# Reading a nanobody interface with a PadR regulator

The target is a PadR family transcriptional regulator from the TACK group of archaea. Its binding site is mostly helical, with a contribution from strand residues, and mixes hydrophobic and aromatic side chains with lysines.

Target sequence: MGTAYQRLVRKLTIENLWLYVMSILKKEPLYGYEIGEKIGKNFGFKPGKVTCYMVLYKLKSEGLITTKTVPGNSGGPQRKYYVITPEGEKALEKAKTFLRKLYQEL

Starting nanobody sequence: QWQLVESGGGLVQAGGSLRLSCTASGFTVGDNFMGWYRQTAGNEREWVAFITWDGETNAADSVKGRFTISRDNAKNTVYLQMNSLKPEDTAVYYCATANLYYYKFDSWGQGTPVTVSS

In silico complex, binder last:
């Protein structure tokens, strides 16, 4: 299982993946397949694809994100992407405020 | 009590096709996040595909374009259509449903074996 520090990192990254998903979606709407790669690039850890989709659906069920469709170019198939909601922005800001307080007090 | 029962496995030549079925009892597939996994001897289960309660699908890169997950809510059944089969697709295939509190598939059927001969 690793050191206490390694366990902390795992709990704050993979086990709280929603924070990183929400952070990326606040910047721009994305297709589901893009989110894991963007997390890897921006935060330095690579979540599994299945885990990313489960987090997306839980966040959607909680009203923190939504999906939208875009017509395909030249009559191609529709594309679906994920968008943060106002409730999601509030939840993300609440979490960031909480984490800032923890950092300052430790 | 809930159950997942897979069927449709068997022996097939490379390049051939099979359709796997997974019938649920005790819960509704259309209300759940459903998936297919596969496992070869001595290895961990490998994710193959999933379908969400609102009908979005995704498949692993190794099978994308060849395998399609679908469901029939009236029959409470999830399907895996497997085309252009390769010997490396040989595995026991498991149907599963997700526990979204823990973000994992943790409820499994018994599996149906698939053998693809070269």
């Amino acid at each position: 299982m690793g050191t206490a520090y390694q366990r902390l990192v795992r709990k704050l990254t993979i086990e709280n993946l929603w924070l990183y998903v929400m952070s990326i979606l606040k910047k721009e709407p994305l297709y589901g397949y893009e989110i894991g790669e963007k997390i890897g690039k921006n935060f330095g850890f690579k979540p599994g694809k299945v885990t990313c989709y489960m987090v997306l659906y839980k966040l959607k069920s909680e009203g923190l994100i939504t999906t939208k469709t875009v017509p395909g170019n030249s009559g191609g198939p529709q594309r679906k992407y994920y968008v943060i909601t106002p409730e999601g922005e509030k939840a993300l800001e609440k979490a960031k405020t909480f984490l800032r307080k923890l950092y300052q007090e430790l | 009590q809930w159950q997942l029962v897979e069927s449709g496995g068997g022996l097939v030549q490379a390049g051939g096709s099979l359709r796997l079925s997974c019938t649920a009892s005790g819960f509704t597939v259309g209300d759940n996040f459903m998936g297919w996994y596969r496992q070869t001897a001595g290895n961990e289960r490998e994710w193959v595909a999933f379908i969400t309660w609102d009908g979005e699908t995704n498949a692993a890169d190794s099978v994308k374009g060849r395998f399609t997950i679908s469901r029939d809510n009236a029959k409470n059944t999830v399907y895996l259509q497997m085309n252009s089969l390769k010997p490396e697709d040989t595995a026991v295939y498991y149907c599963a449903t997700a526990n979204l509190y823990y973000y994992k598939f943790d409820s499994w059927g018994q599996g149906t074996p698939v053998t693809v001969s070269s």

The helical part of the site includes target Val50, Tyr53, Met54, Val55 and Tyr57, along with Lys49, Lys58 and Lys60; Lys80 lies on a strand. Numbering is sequential along each chain, without an antibody scheme.

Each variant is compared with the template, meaning the best design so far. All structures and outcomes are computed, and none has been confirmed by experiment.

## 1. D54E

Binder Asp54, in CDR2, forms a salt bridge with target Lys60. Say we introduce D54E. Gain, loss, or no real change in predicted binding?

Prediction: No real change, so the template stays. The longer glutamate pairs with target Lys80 as well as Lys60, but the extra contact brings no evident benefit here.

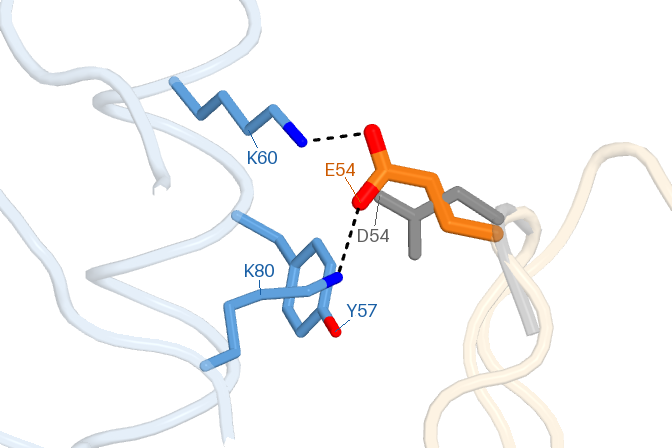
D54E beside target Tyr57, Lys60 and Lys80, with the old side chain gray, the new one orange and target residues blue. These views use one predicted model apiece and draw its polar contacts as dashes; the text goes by what most predictions agree on, which may be fewer bonds.

## 2. F50Y

Binder Phe50, in CDR2, rests against target Tyr53. Would one expect F50Y to bind less well than the template?

Prediction: Yes, weaker binding is expected. No reliable pose emerges, so the new contacts are unknown. The added hydroxyl may be hard to accommodate in this aromatic contact.

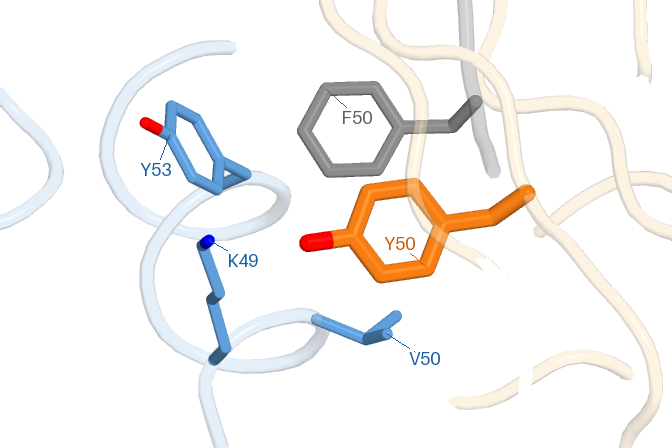
F50Y with target Lys49, Val50 and Tyr53.

## 3. K104G

Binder Lys104, in CDR3, only grazes target Met54. Compare K104G with the template: which is predicted to bind more tightly?

Prediction: The template. The variant cannot be placed with confidence. So marginal a contact does not explain the loss; glycine may make the loop too flexible.

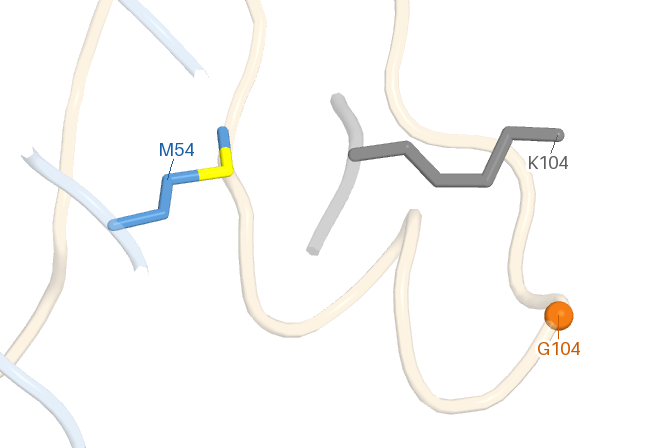
K104G near target Met54, with the variant laid onto the template's pose.

## 4. F105Y

Binder Phe105, in CDR3, lies against target Val50 and Met54. In which direction does F105Y push modelled binding?

Prediction: Downward, and the pose becomes uncertain. These nonpolar target side chains probably offer little to compensate a hydroxyl for leaving water.

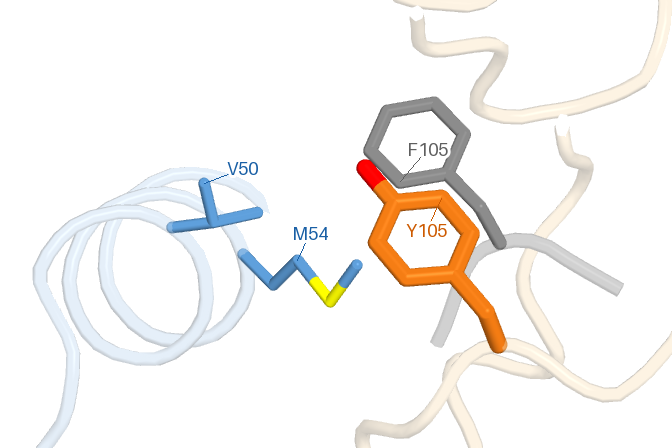
F105Y with target Val50 and Met54.

## 5. F50D

Say we make F50D, exchanging the binder ring that meets target Tyr53 for aspartate. Should we expect a gain, a loss, or no real change?

Prediction: A loss, with no dependable pose. A short, charged side chain is probably a poor substitute for a broad nonpolar face.

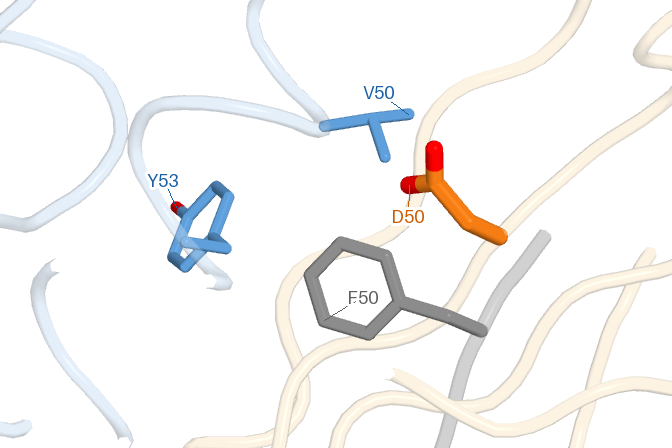
F50D with target Val50 and Tyr53.

## 6. K104V

K104V puts valine where binder Lys104 brushes target Met54. Would one anticipate weaker binding than the template's?

Prediction: No, comparable binding is anticipated, and the template is kept. Valine also hardly reaches Met54, and binder Glu56 stops packing against target Lys80. The lysine's charge seems dispensable, which fits flexibility as the trouble with glycine.

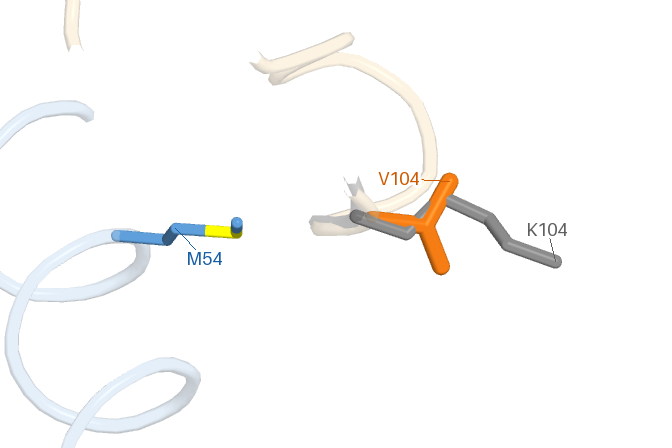
K104V near target Met54.

## 7. F50E

F50E places glutamate where binder Phe50 contacts target Tyr53. Which is expected to bind more tightly, variant or template?

Prediction: The template. The variant has no trustworthy pose. Glutamate reaches farther than aspartate yet also loses, suggesting that length cannot offset exchanging a ring for a charge.

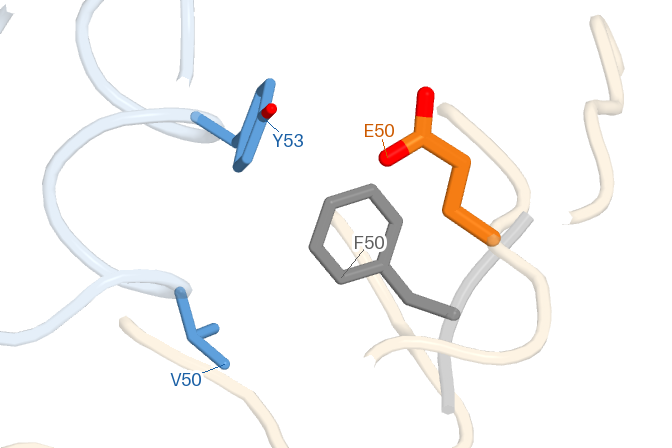
F50E with target Val50 and Tyr53.

## 8. A98P

Binder Ala98, in CDR3, sits against target Met54. Which way does A98P move predicted binding?

Prediction: Downward, leaving the placement unresolved. Proline restricts the backbone and removes an amide hydrogen, either of which could distort the base of CDR3.

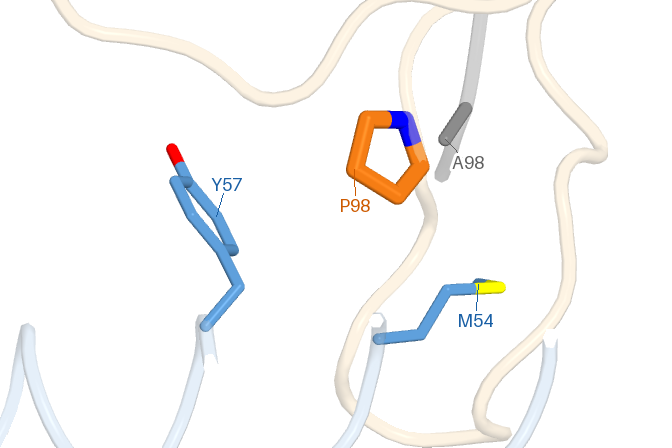
A98P with target Met54 and Tyr57.

## 9. L100M

Binder Leu100, in CDR3, also touches target Met54. Say we engineer in L100M. Gain, loss, or no real change in computed binding?

Prediction: Gain, and this variant becomes the template. Binder Met100 keeps the same partner, so the contacts alone do not explain the improvement. Its flexible, unbranched chain may fit that surface more closely.

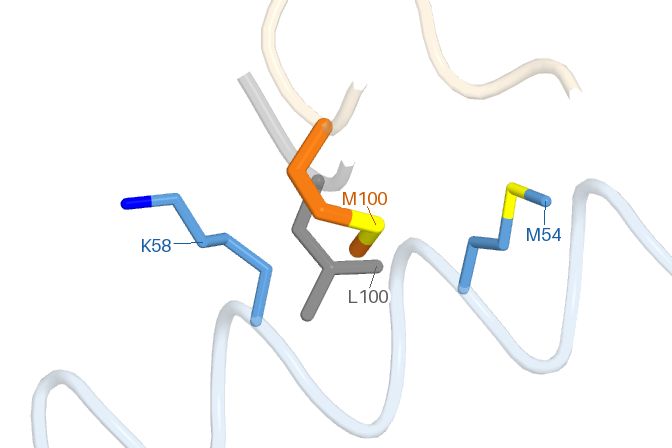
L100M with target Met54 and Lys58.

## 10. F33I

Binder Phe33, in CDR1, spans target Tyr53, Met54 and Tyr57. Would one expect F33I to weaken binding relative to the new template?

Prediction: Yes, weaker binding is expected, and no pose is convincing. Isoleucine is hydrophobic too, but its smaller, branched shape probably cannot cover the same patch.

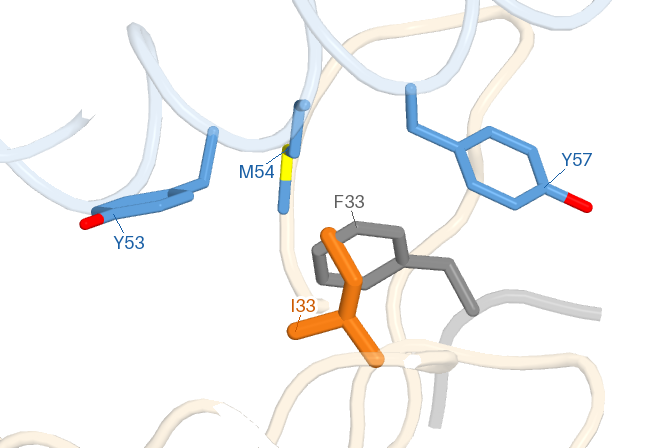
F33I with target Tyr53, Met54 and Tyr57.

## 11. N58W

Binder Asn58, in CDR2, lies against target Tyr53 and hydrogen bonds to it. Between N58W and the template, which has the tighter predicted binding?

Prediction: The template. The variant's contacts cannot be read reliably, but tryptophan may be too bulky for the space beside that tyrosine.

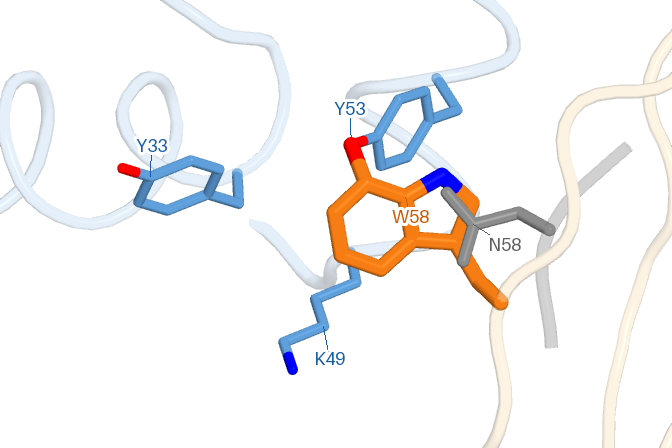
N58W with target Tyr33, Lys49 and Tyr53.

## 12. F50M

F50M keeps a nonpolar side chain where binder Phe50 meets target Tyr53. In which direction does it push modelled binding?

Prediction: Downward. Methionine touches target Val50 and Tyr53, but binder Asp54 loses its salt bridge to target Lys60, and binder Glu56 loses its hydrogen bond and packing with target Tyr57. The rigid phenyl ring may help position the rest of CDR2.

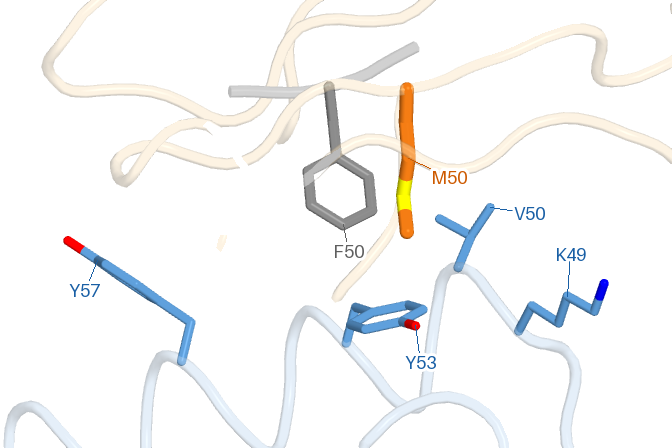
F50M with target Lys49, Val50, Tyr53 and Tyr57.

## 13. F105R

Say we introduce F105R where binder Phe105 covers target Val50 and Met54. Is a gain, a loss, or no real change expected?

Prediction: A large loss, without a credible pose. Arginine would bring a charge onto a nonpolar patch, where shedding its water is likely to be costly.

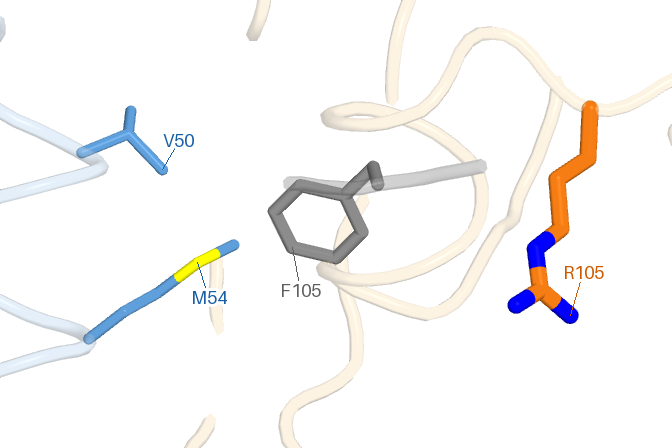
F105R near target Val50 and Met54, with the variant laid onto the template's pose.

## 14. F105Y with Met100 present

Binder Phe105 still contacts target Val50 and Met54. Would one anticipate that F105Y weakens binding now that the template carries L100M?

Prediction: Yes, weaker binding is again anticipated. This time a pose shows tyrosine keeping both partners, while binder Glu56 loses its hydrogen bond and packing with target Tyr57. Making room for the hydroxyl may shift the binder.

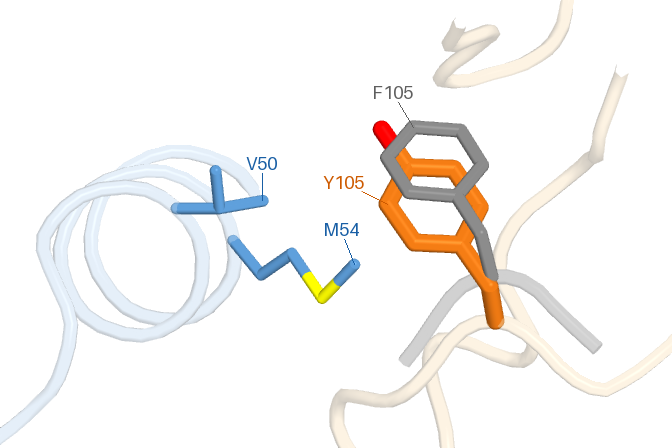
F105Y with target Val50 and Met54.

## 15. F33E

F33E puts an acid where binder Phe33 meets target Tyr53, Met54 and Tyr57. Which is predicted to hold the target more tightly, variant or template?

Prediction: The template, by a wide margin. The variant's pose is uncertain. The loss exceeds that with isoleucine, plausibly because burying a charge adds to the cost of removing the ring.

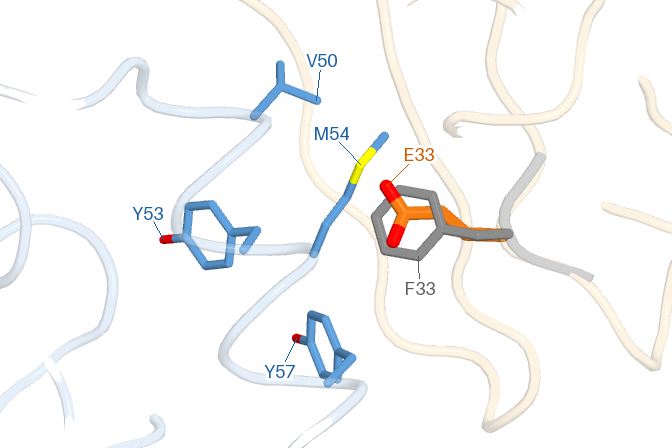
F33E near target Val50, Tyr53, Met54 and Tyr57, with the variant laid onto the template's pose.

## 16. N58H

Binder Asn58 offers target Tyr53 both packing and a hydrogen bond. Which way does N58H move computed binding?

Prediction: Upward, making L100M/N58H the template. Histidine lies against Tyr53 without the hydrogen bond. Binder Asp54 gains a hydrogen bond to target Tyr57 and loses its salt bridge to target Lys60, while binder Glu56 stops packing against Tyr57. A compact ring may suit this space, though the rearrangement could also contribute.

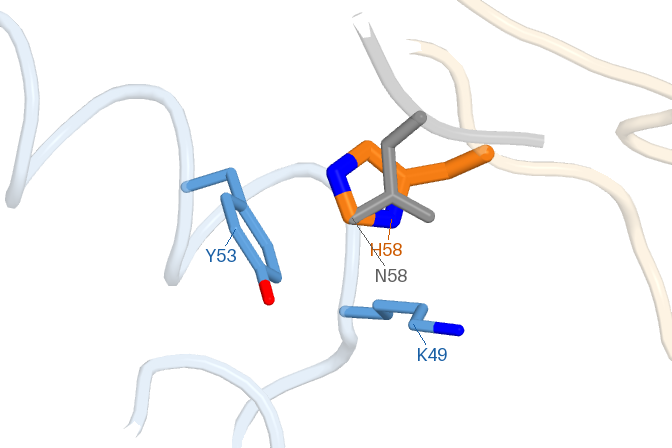
N58H with target Lys49 and Tyr53.

## 17. D54E with His58 and Met100 present

Binder Asp54 now touches and hydrogen bonds to target Tyr57, and pairs with target Lys80. Say we make D54E here. Gain, loss, or no real change in predicted binding?

Prediction: Gain, and L100M/N58H/D54E becomes the template. Glutamate gives up the hydrogen bond but stays against Tyr57 and bridges target Lys60 and Lys80. Binder Glu56 also gains contact with target Tyr53. This replacement is neutral in variant 1; its reach may matter more once aspartate no longer engages Lys60.

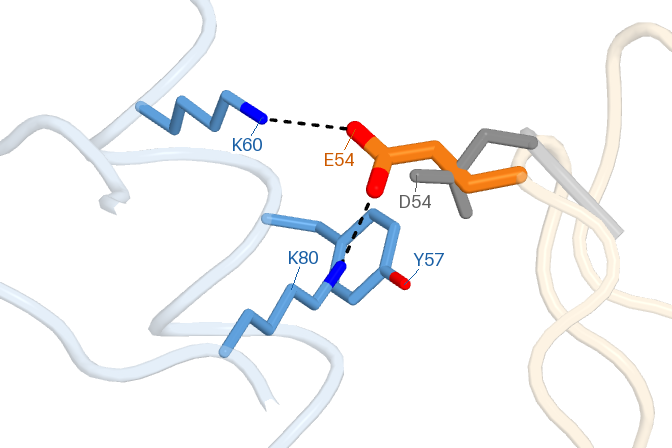
D54E with target Tyr57, Lys60 and Lys80.

## 18. Y103G

Binder Tyr103, in CDR3, lies across target Met54, Val55 and Lys58. Would one expect Y103G to bind less well than the template?

Prediction: Yes, far weaker binding is expected. Glycine scarcely reaches Met54, and binder Glu56 loses its contact with target Tyr53. Removing the ring probably uncovers this patch and may loosen the loop.

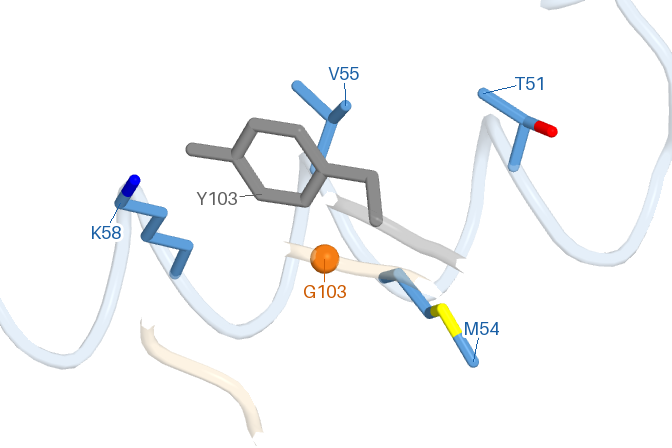
Y103G with target Thr51, Met54, Val55 and Lys58.

## 19. H58R

In the current template, binder His58 rests against target Lys49 and Tyr53. Compare H58R with the template: which is modelled to bind more tightly?

Prediction: The template, by far. Arginine keeps contact with target Tyr53 and hydrogen bonds to it and to Tyr57. However, binder Thr52 loses its hydrogen bond to Tyr57, and binder Glu54 its salt bridge to target Lys80. A long, positive side chain near target lysines may disrupt more than its new bonds repay.

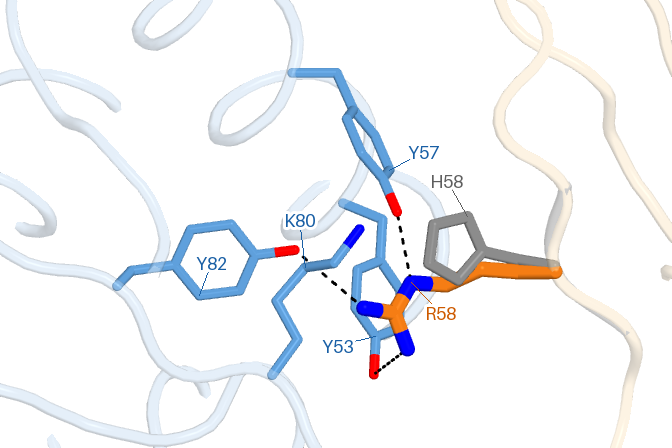
H58R near target Tyr53, Tyr57, Lys80 and Tyr82, with the template laid onto the variant's pose.

## What this target wants from a binder

The best design in the series is D54E/N58H/L100M. It has a confidently modelled interface and is predicted to bind far better than the starting nanobody.

Final sequence: QWQLVESGGGLVQAGGSLRLSCTASGFTVGDNFMGWYRQTAGNEREWVAFITWEGETHAADSVKGRFTISRDNAKNTVYLQMNSLKPEDTAVYYCATANMYYYKFDSWGQGTPVTVSS

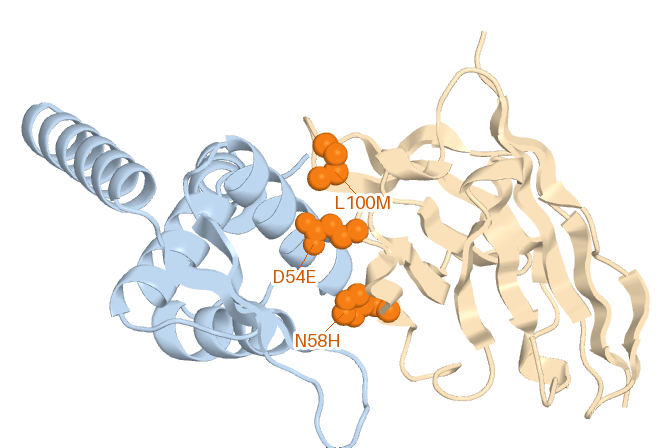
The final complex, with the target pale blue, the binder pale orange and the side chains changed by D54E/N58H/L100M as orange spheres.

The predictions favor aromatic cover for the helical face formed by target Val50, Tyr53, Met54, Val55 and Tyr57. Binder Phe33, Phe50, Tyr103 and Phe105 carry this contact, and each outperforms every replacement tried. Around target Met54, the binder also does better with alanine than proline at 98, and with methionine than leucine at 100.

In CDR2, the predictions favor a compact histidine at binder position 58, against target Tyr53. With His58 and Met100 in place, they also favor glutamate at binder position 54, long enough to reach target Lys60 and Lys80.

They argue against acids at binder positions 33 and 50, arginine at 105, hydroxyls on Phe50 or Phe105, tryptophan or arginine at 58, and glycine at 103 or 104, although 104 tolerates valine. A new contact is best judged by what happens to the rest of the interface.